# Editing a minibinder against a DUF4884 protein

The target is a DUF4884 domain-containing protein from Gammaproteobacteria.

Target sequence: MKNSLFYCLTLVLLIGCQPFEKDGYIFIKNQTDYPITDLKVTYISAQKTYSLGTLYPYSEYKYAINYERHNEDSIIFSYLDKNHKEINQEVATYAAKYDRKSYEIVIQ

Starting minibinder: NDPNDEPSVTIEAARIDPDEGMLEVYIRMRKGGDIVKLIKRFRARPSERNDPEAAFARHQGLIEAAMAEILAALQ

Every structure and binding outcome here is a computed prediction, and none has been measured in the lab.

## Around the target's F20 loop

The first trial combines E12R and I70L, and the predicted effect on binding is a gain. On the binder's first strand, E12 only grazes target L14 and F20, whereas R12 rests against F20, plausibly because arginine's long chain and flat tip suit an aromatic ring. On the binder's helix, L70 keeps a faint contact with target L52 and also brushes G53.

Elsewhere, binder K37 settles against target A64, and binder M29 loses its packing with target L52. Neither edit is tested alone, so neither can claim the gain. Both enter the parent sequence, the best design so far and the basis for the next trial.

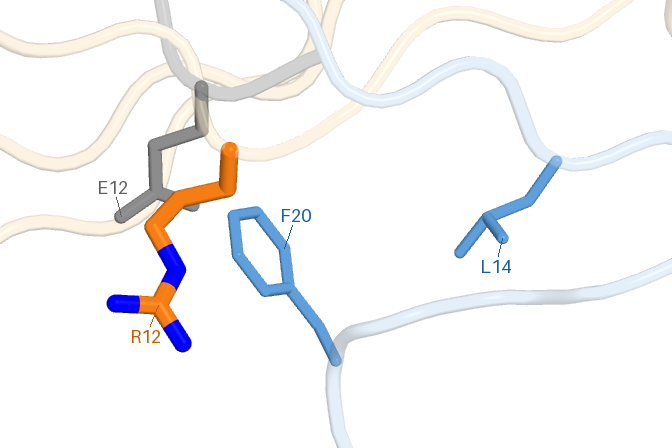
E12R beside target L14 and F20, with the old side chain in gray, the new one in orange and target residues in blue. Dashes in these pictures mark polar contacts in a single prediction; a bond that most other predictions lack is treated as absent in the text.

Next come Y26R and F56T, and the modelled interface is plausibly far less stable. In the parent, Y26 on the second strand lies against target P19 and F20, while F56 on the helix meets target L11. Putting polar side chains where rings cover nonpolar surface is a likely cost, but the variant has no reliable placement from which to read new contacts. Neither edit is kept.

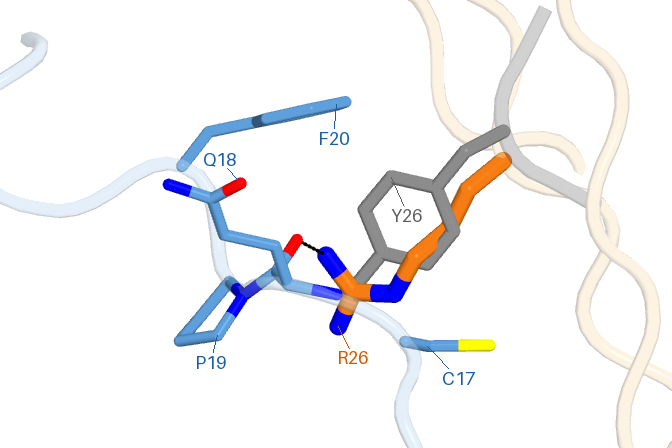
Y26R with target C17, Q18, P19 and F20.

## The third strand and the neighboring helix

The variant with D34W and F56M shows greatly reduced predicted binding. Binder D34, on the third strand, forms salt bridges with target K48 and R69 and sits against Y50. Tryptophan brings bulk and no negative charge to this positive patch, while methionine replaces the ring that meets target L11. Either change could matter, and the variant's position on the target is uncertain. The parent sequence stands.

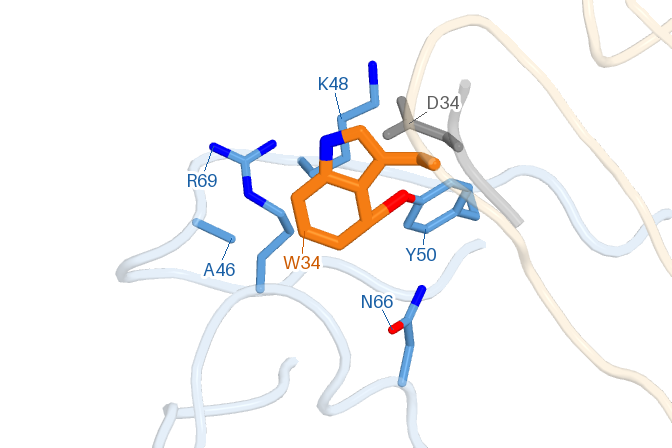
D34W with target A46, K48, Y50, N66 and R69.

With L38W and L70S, the prediction is that the design binds worse than the parent sequence. Binder L38, midway along the third strand, nestles against target Y61 and Y63. W38 keeps those partners and reaches L52, while the smaller S70 gives up the light touch on target L52 and G53.

The binder shifts, and its G33 gains a backbone hydrogen bond to target R69. The large ring may force that movement, though the serine could also contribute. Added contacts need not mean a better fit, and both edits are dropped.

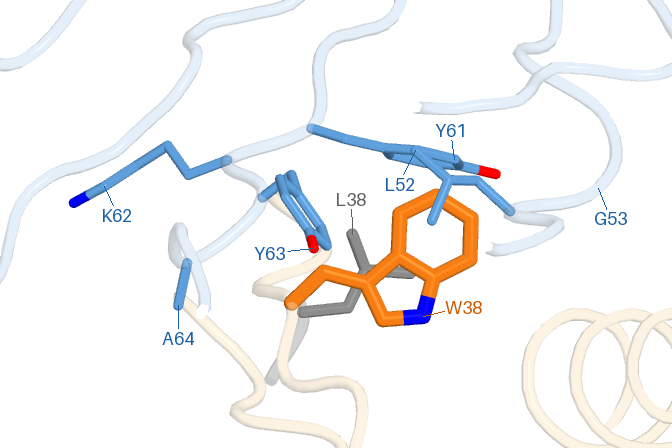
L38W among target L52, G53, Y61, K62, Y63 and A64.

For A14D with E69S, the computed binding call is a large loss. In the parent, A14 on the first strand makes a backbone hydrogen bond with target L14. E69 on the helix lies along target G53 and T54, hydrogen bonding to the threonine's side chain and backbone. Serine may be too short to do the same, and aspartate puts a charge near a greasy leucine. No dependable pose emerges to check either idea, and the parent sequence stays.

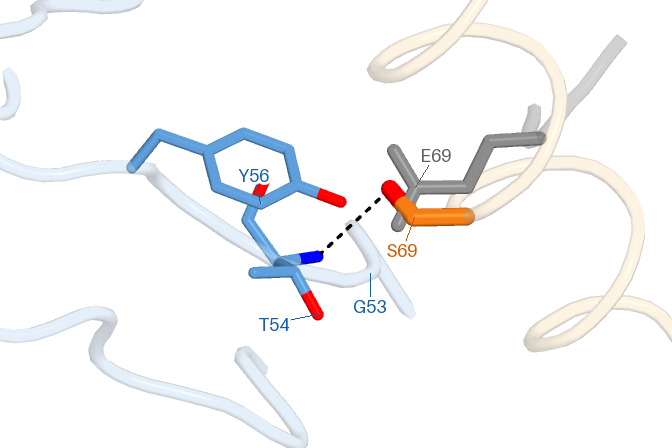
E69S near target G53, T54 and Y56.

After D34L and I35E, the predicted interface is plausibly much less stable. Leucine cannot replace binder D34's salt bridges to target K48 and R69. Binder I35 only skims target N66, and placing a negative charge there does not rescue the variant, which cannot be placed with confidence. Together with D34W, this suggests that the acid belongs at position 34, although neither trial isolates it. The pair is discarded.

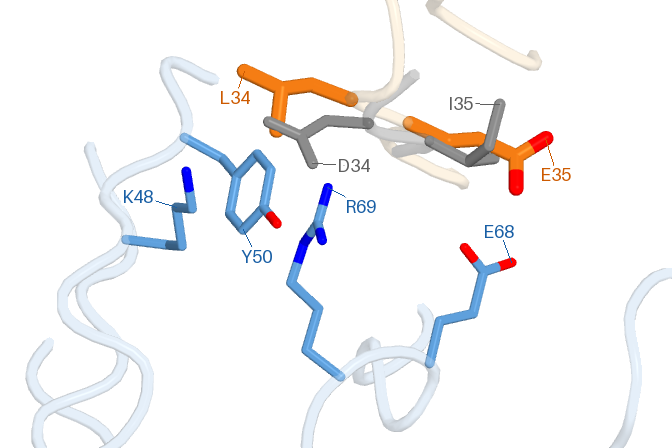
D34L and I35E with target K48, Y50, E68 and R69.

The V36T and A66L variant shows greatly improved binding in the prediction. On the third strand, V36 leans on target Y50 and Y63, while T36, similar in shape but carrying a hydroxyl, retains only Y63. On the helix, A66 has no consistent partner, and the longer L66 just reaches target Y61. Binder G33 also gains a backbone hydrogen bond to target R69.

These modest changes do not explain so large a gain, especially as the same G33 bond appears with L38W and L70S. Both V36T and A66L join the parent sequence.

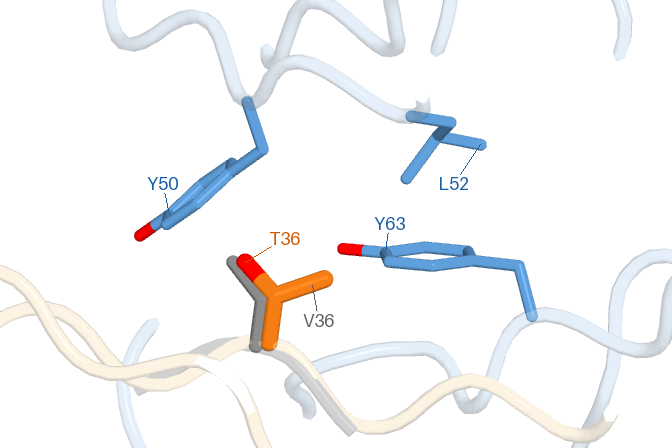
V36T beside target Y50, L52 and Y63.

## Along the target's E60 to A64 strand

L38F comes alone, and according to the prediction it binds far worse than the parent sequence. Leucine and phenylalanine both contact target L52, Y61 and Y63. Farther away, binder A13 loses its contact with target P19, and binder E69 gains a hydrogen bond to the backbone of target T54. The contacts offer no clear cause, but alongside L38W the result suggests that this site fits leucine better than a larger, rigid ring. L38 stays.

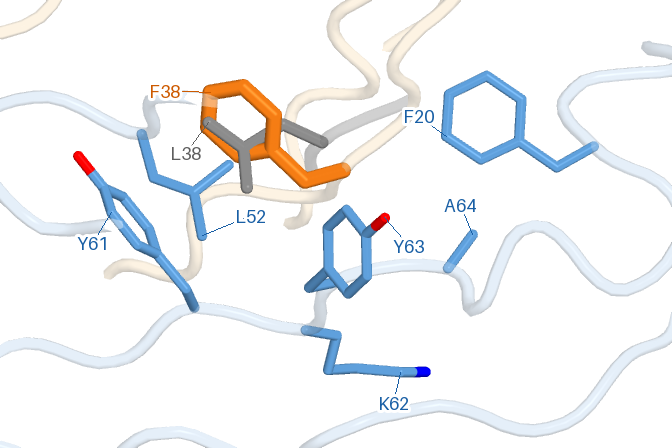
L38F among target F20, L52, Y61, K62, Y63 and A64.

The binding call for R41H is a large predicted loss. Binder R41 pairs its backbone with target E60, forms a salt bridge to it, and lies against both E60 and K62, despite the lysine's like charge. H41 keeps only the packing with K62. At the strand's other end, binder G33 loses its bond to target R69 as binder I35 gains one to target N66. Histidine, shorter and mostly neutral, probably cannot hold E60, so arginine is retained.

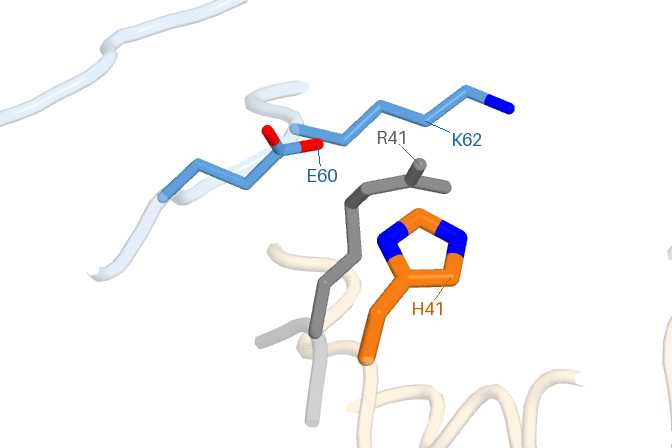
R41H with target E60 and K62.

Pairing I39V with R41K leaves a modelled interface that is plausibly far less stable. V39 preserves the backbone bond and packing with target K62 but loses isoleucine's reach to target F20 and Y25. K41 keeps the salt bridge to target E60, yet loses the backbone bond there and the packing with K62. Binder E69 also stops resting on target T54.

Both swaps look conservative, but each removes contacts, and their costs cannot be separated. Neither is carried forward.

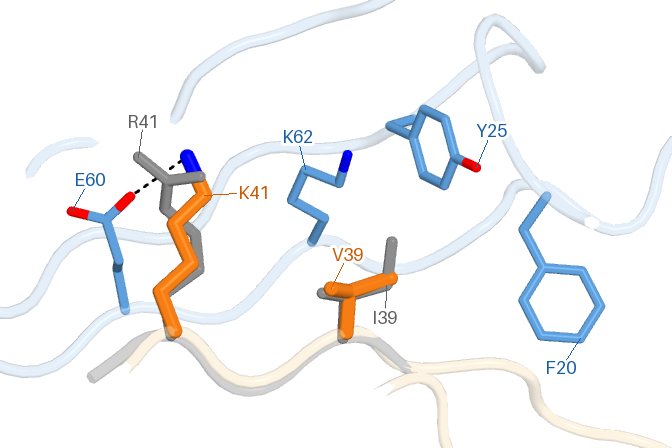
I39V and R41K with target F20, Y25, E60 and K62.

## The flanking strands and the helix

The variant carrying A14I and E69M shows sharply reduced predicted binding. In the current parent, A14 touches target L14, and E69 contacts and hydrogen bonds to target T54. Methionine has length but lacks glutamate's hydrogen-bonding carboxylate, and isoleucine may crowd a spot where alanine fits. These remain inferences, since the variant's binding geometry is unresolved. The parent sequence is unchanged.

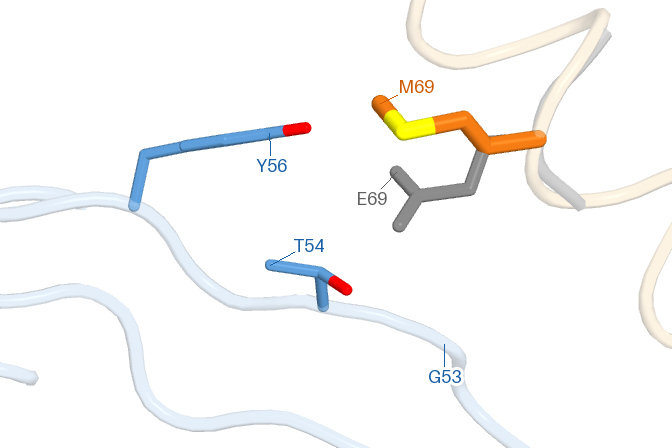
E69M near target G53, T54 and Y56, with the variant laid onto the parent's pose.

The Y26F variant, according to the prediction, binds about as well as the parent sequence. F26 covers target P19 and F20 just as tyrosine does. The hydroxyl therefore seems dispensable, and the ring is probably the useful part, which also fits the earlier trial containing Y26R. With no clear gain, the parent keeps Y26.

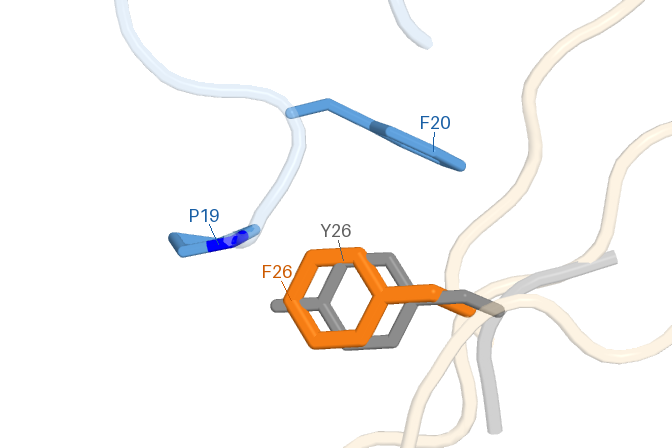
Y26F against target P19 and F20.

For A14L with M29Y, the computed call is a large loss in binding. Leucine at binder position 14 fails to keep alanine's contact with target L14. On the second strand, Y29 hydrogen bonds to the backbone of target S51, a residue M29 only brushes.

The binder shifts, bringing its L62 against target Y56 and its E69 against target G53, while its I35 gains a backbone bond to target N66. The new arrangement apparently fits less well overall, and both edits are dropped. Every replacement of A14 so far accompanies a loss, though always with another edit present.

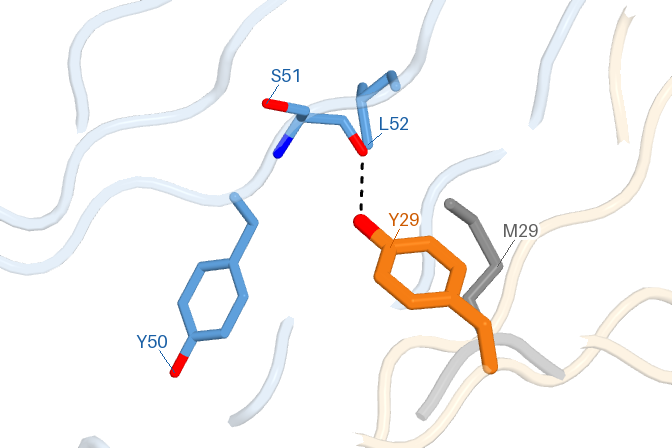
M29Y beside target Y50, S51 and L52.

With E24Q and E53Y, the predicted interface is plausibly much less stable. Binder E24, on the second strand, forms a salt bridge with target K62 that neutral glutamine cannot make. On the helix, E53 has only glancing contact with target L14, and tyrosine adds bulk there. The variant has no trustworthy pose, so the cause stays open and the parent sequence stands.

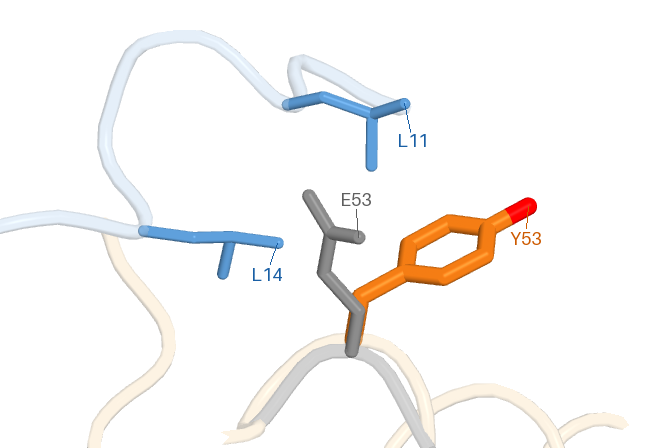
E53Y near target L11 and L14, with the variant laid onto the parent's pose.

## Beside target Y61, F20 and L9

The K40A variant shows greatly improved predicted binding. On the third strand, lysine and alanine both contact target Y61, and the differences appear elsewhere. Binder D34 adds a hydrogen bond to target Y50 and packing against R69, while binder I35 gains a backbone bond to target N66. Binder R41 no longer sits close to the like charge of target K62.

In exchange, binder E24 loses its salt bridge to target K62, which suggests that bridge is not essential, and binder I39 loses touch with target Y25. Trimming a long, charged side chain may let the whole strand seat more comfortably. K40A enters the parent sequence.

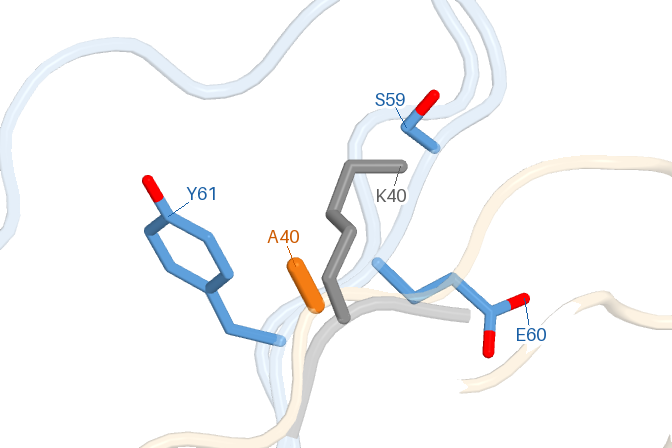
K40A beside target S59, E60 and Y61.

The I27M variant is predicted to bind much like the parent sequence. On the second strand, I27 only grazes target F20, and M27 has no lasting target contact. Binder L66 settles against target Y61, without an evident benefit. Position 27 seems to contribute little to the interface, and isoleucine stays.

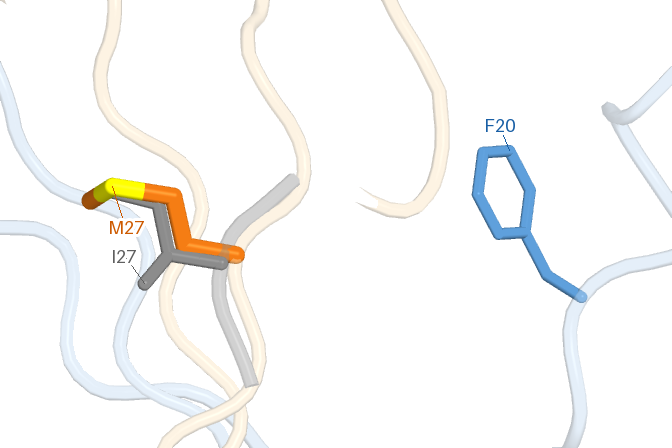
I27M with target F20.

For I11L, the predicted binding call is essentially no change. On the first strand, I11 rests against target L9, whereas leucine finds no consistent partner. That contact appears to be expendable, and the edit is not adopted.

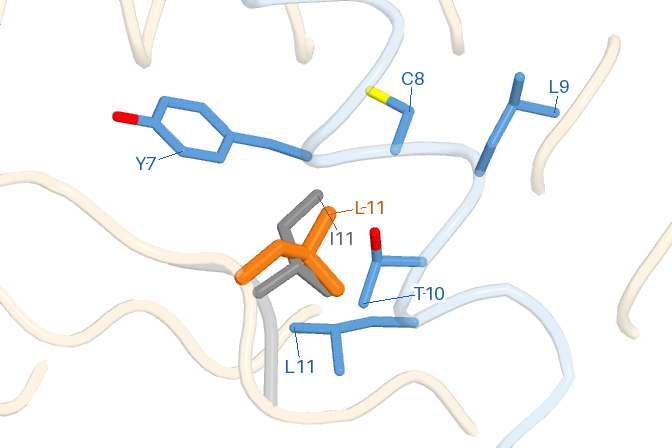
I11L near target Y7, C8, L9, T10 and L11.

## The whole interface

The best design overall carries E12R, V36T, K40A, A66L and I70L, and is predicted to bind far better than the starting minibinder.

Its sequence: NDPNDEPSVTIRAARIDPDEGMLEVYIRMRKGGDITKLIARFRARPSERNDPEAAFARHQGLIEALMAELLAALQ

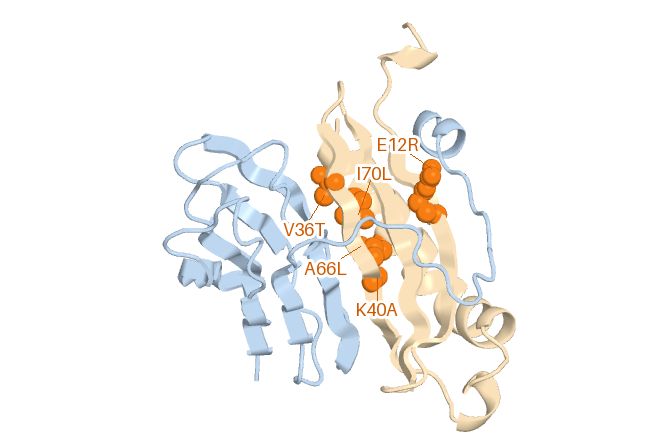
The final complex, with the target in pale blue, the binder in pale orange and side chains that differ from the start as orange spheres.

The predictions favor a binder whose third strand pairs backbone to backbone with target E60, K62 and A64. Single edits give the clearest side-chain preferences. Binder position 38 favors leucine over phenylalanine against target L52, Y61 and Y63. Position 40 favors a small alanine over lysine beside target Y61, and position 41 favors arginine over histidine opposite target E60. On the neighboring strand, either tyrosine or phenylalanine at position 26 serves to cover target P19 and F20.

Paired edits give more tentative guidance. They support an acid at binder position 34 facing target K48 and R69, isoleucine at 39 reaching target F20, a small residue at 14, and glutamate at 69 to hydrogen bond with target T54. Binder R12 with L70, and T36 with L66, are favored as pairs. Binder F56 is prudent to keep, while positions 11 and 27 tolerate the similar hydrophobic residues tried.

The changes to avoid, on these predictions, are aromatic bulk at binder position 38, a long lysine at 40, shorter replacements for R41 and, less certainly, larger residues at 14 or removal of the ring at 26 or the acids at 34 and 69.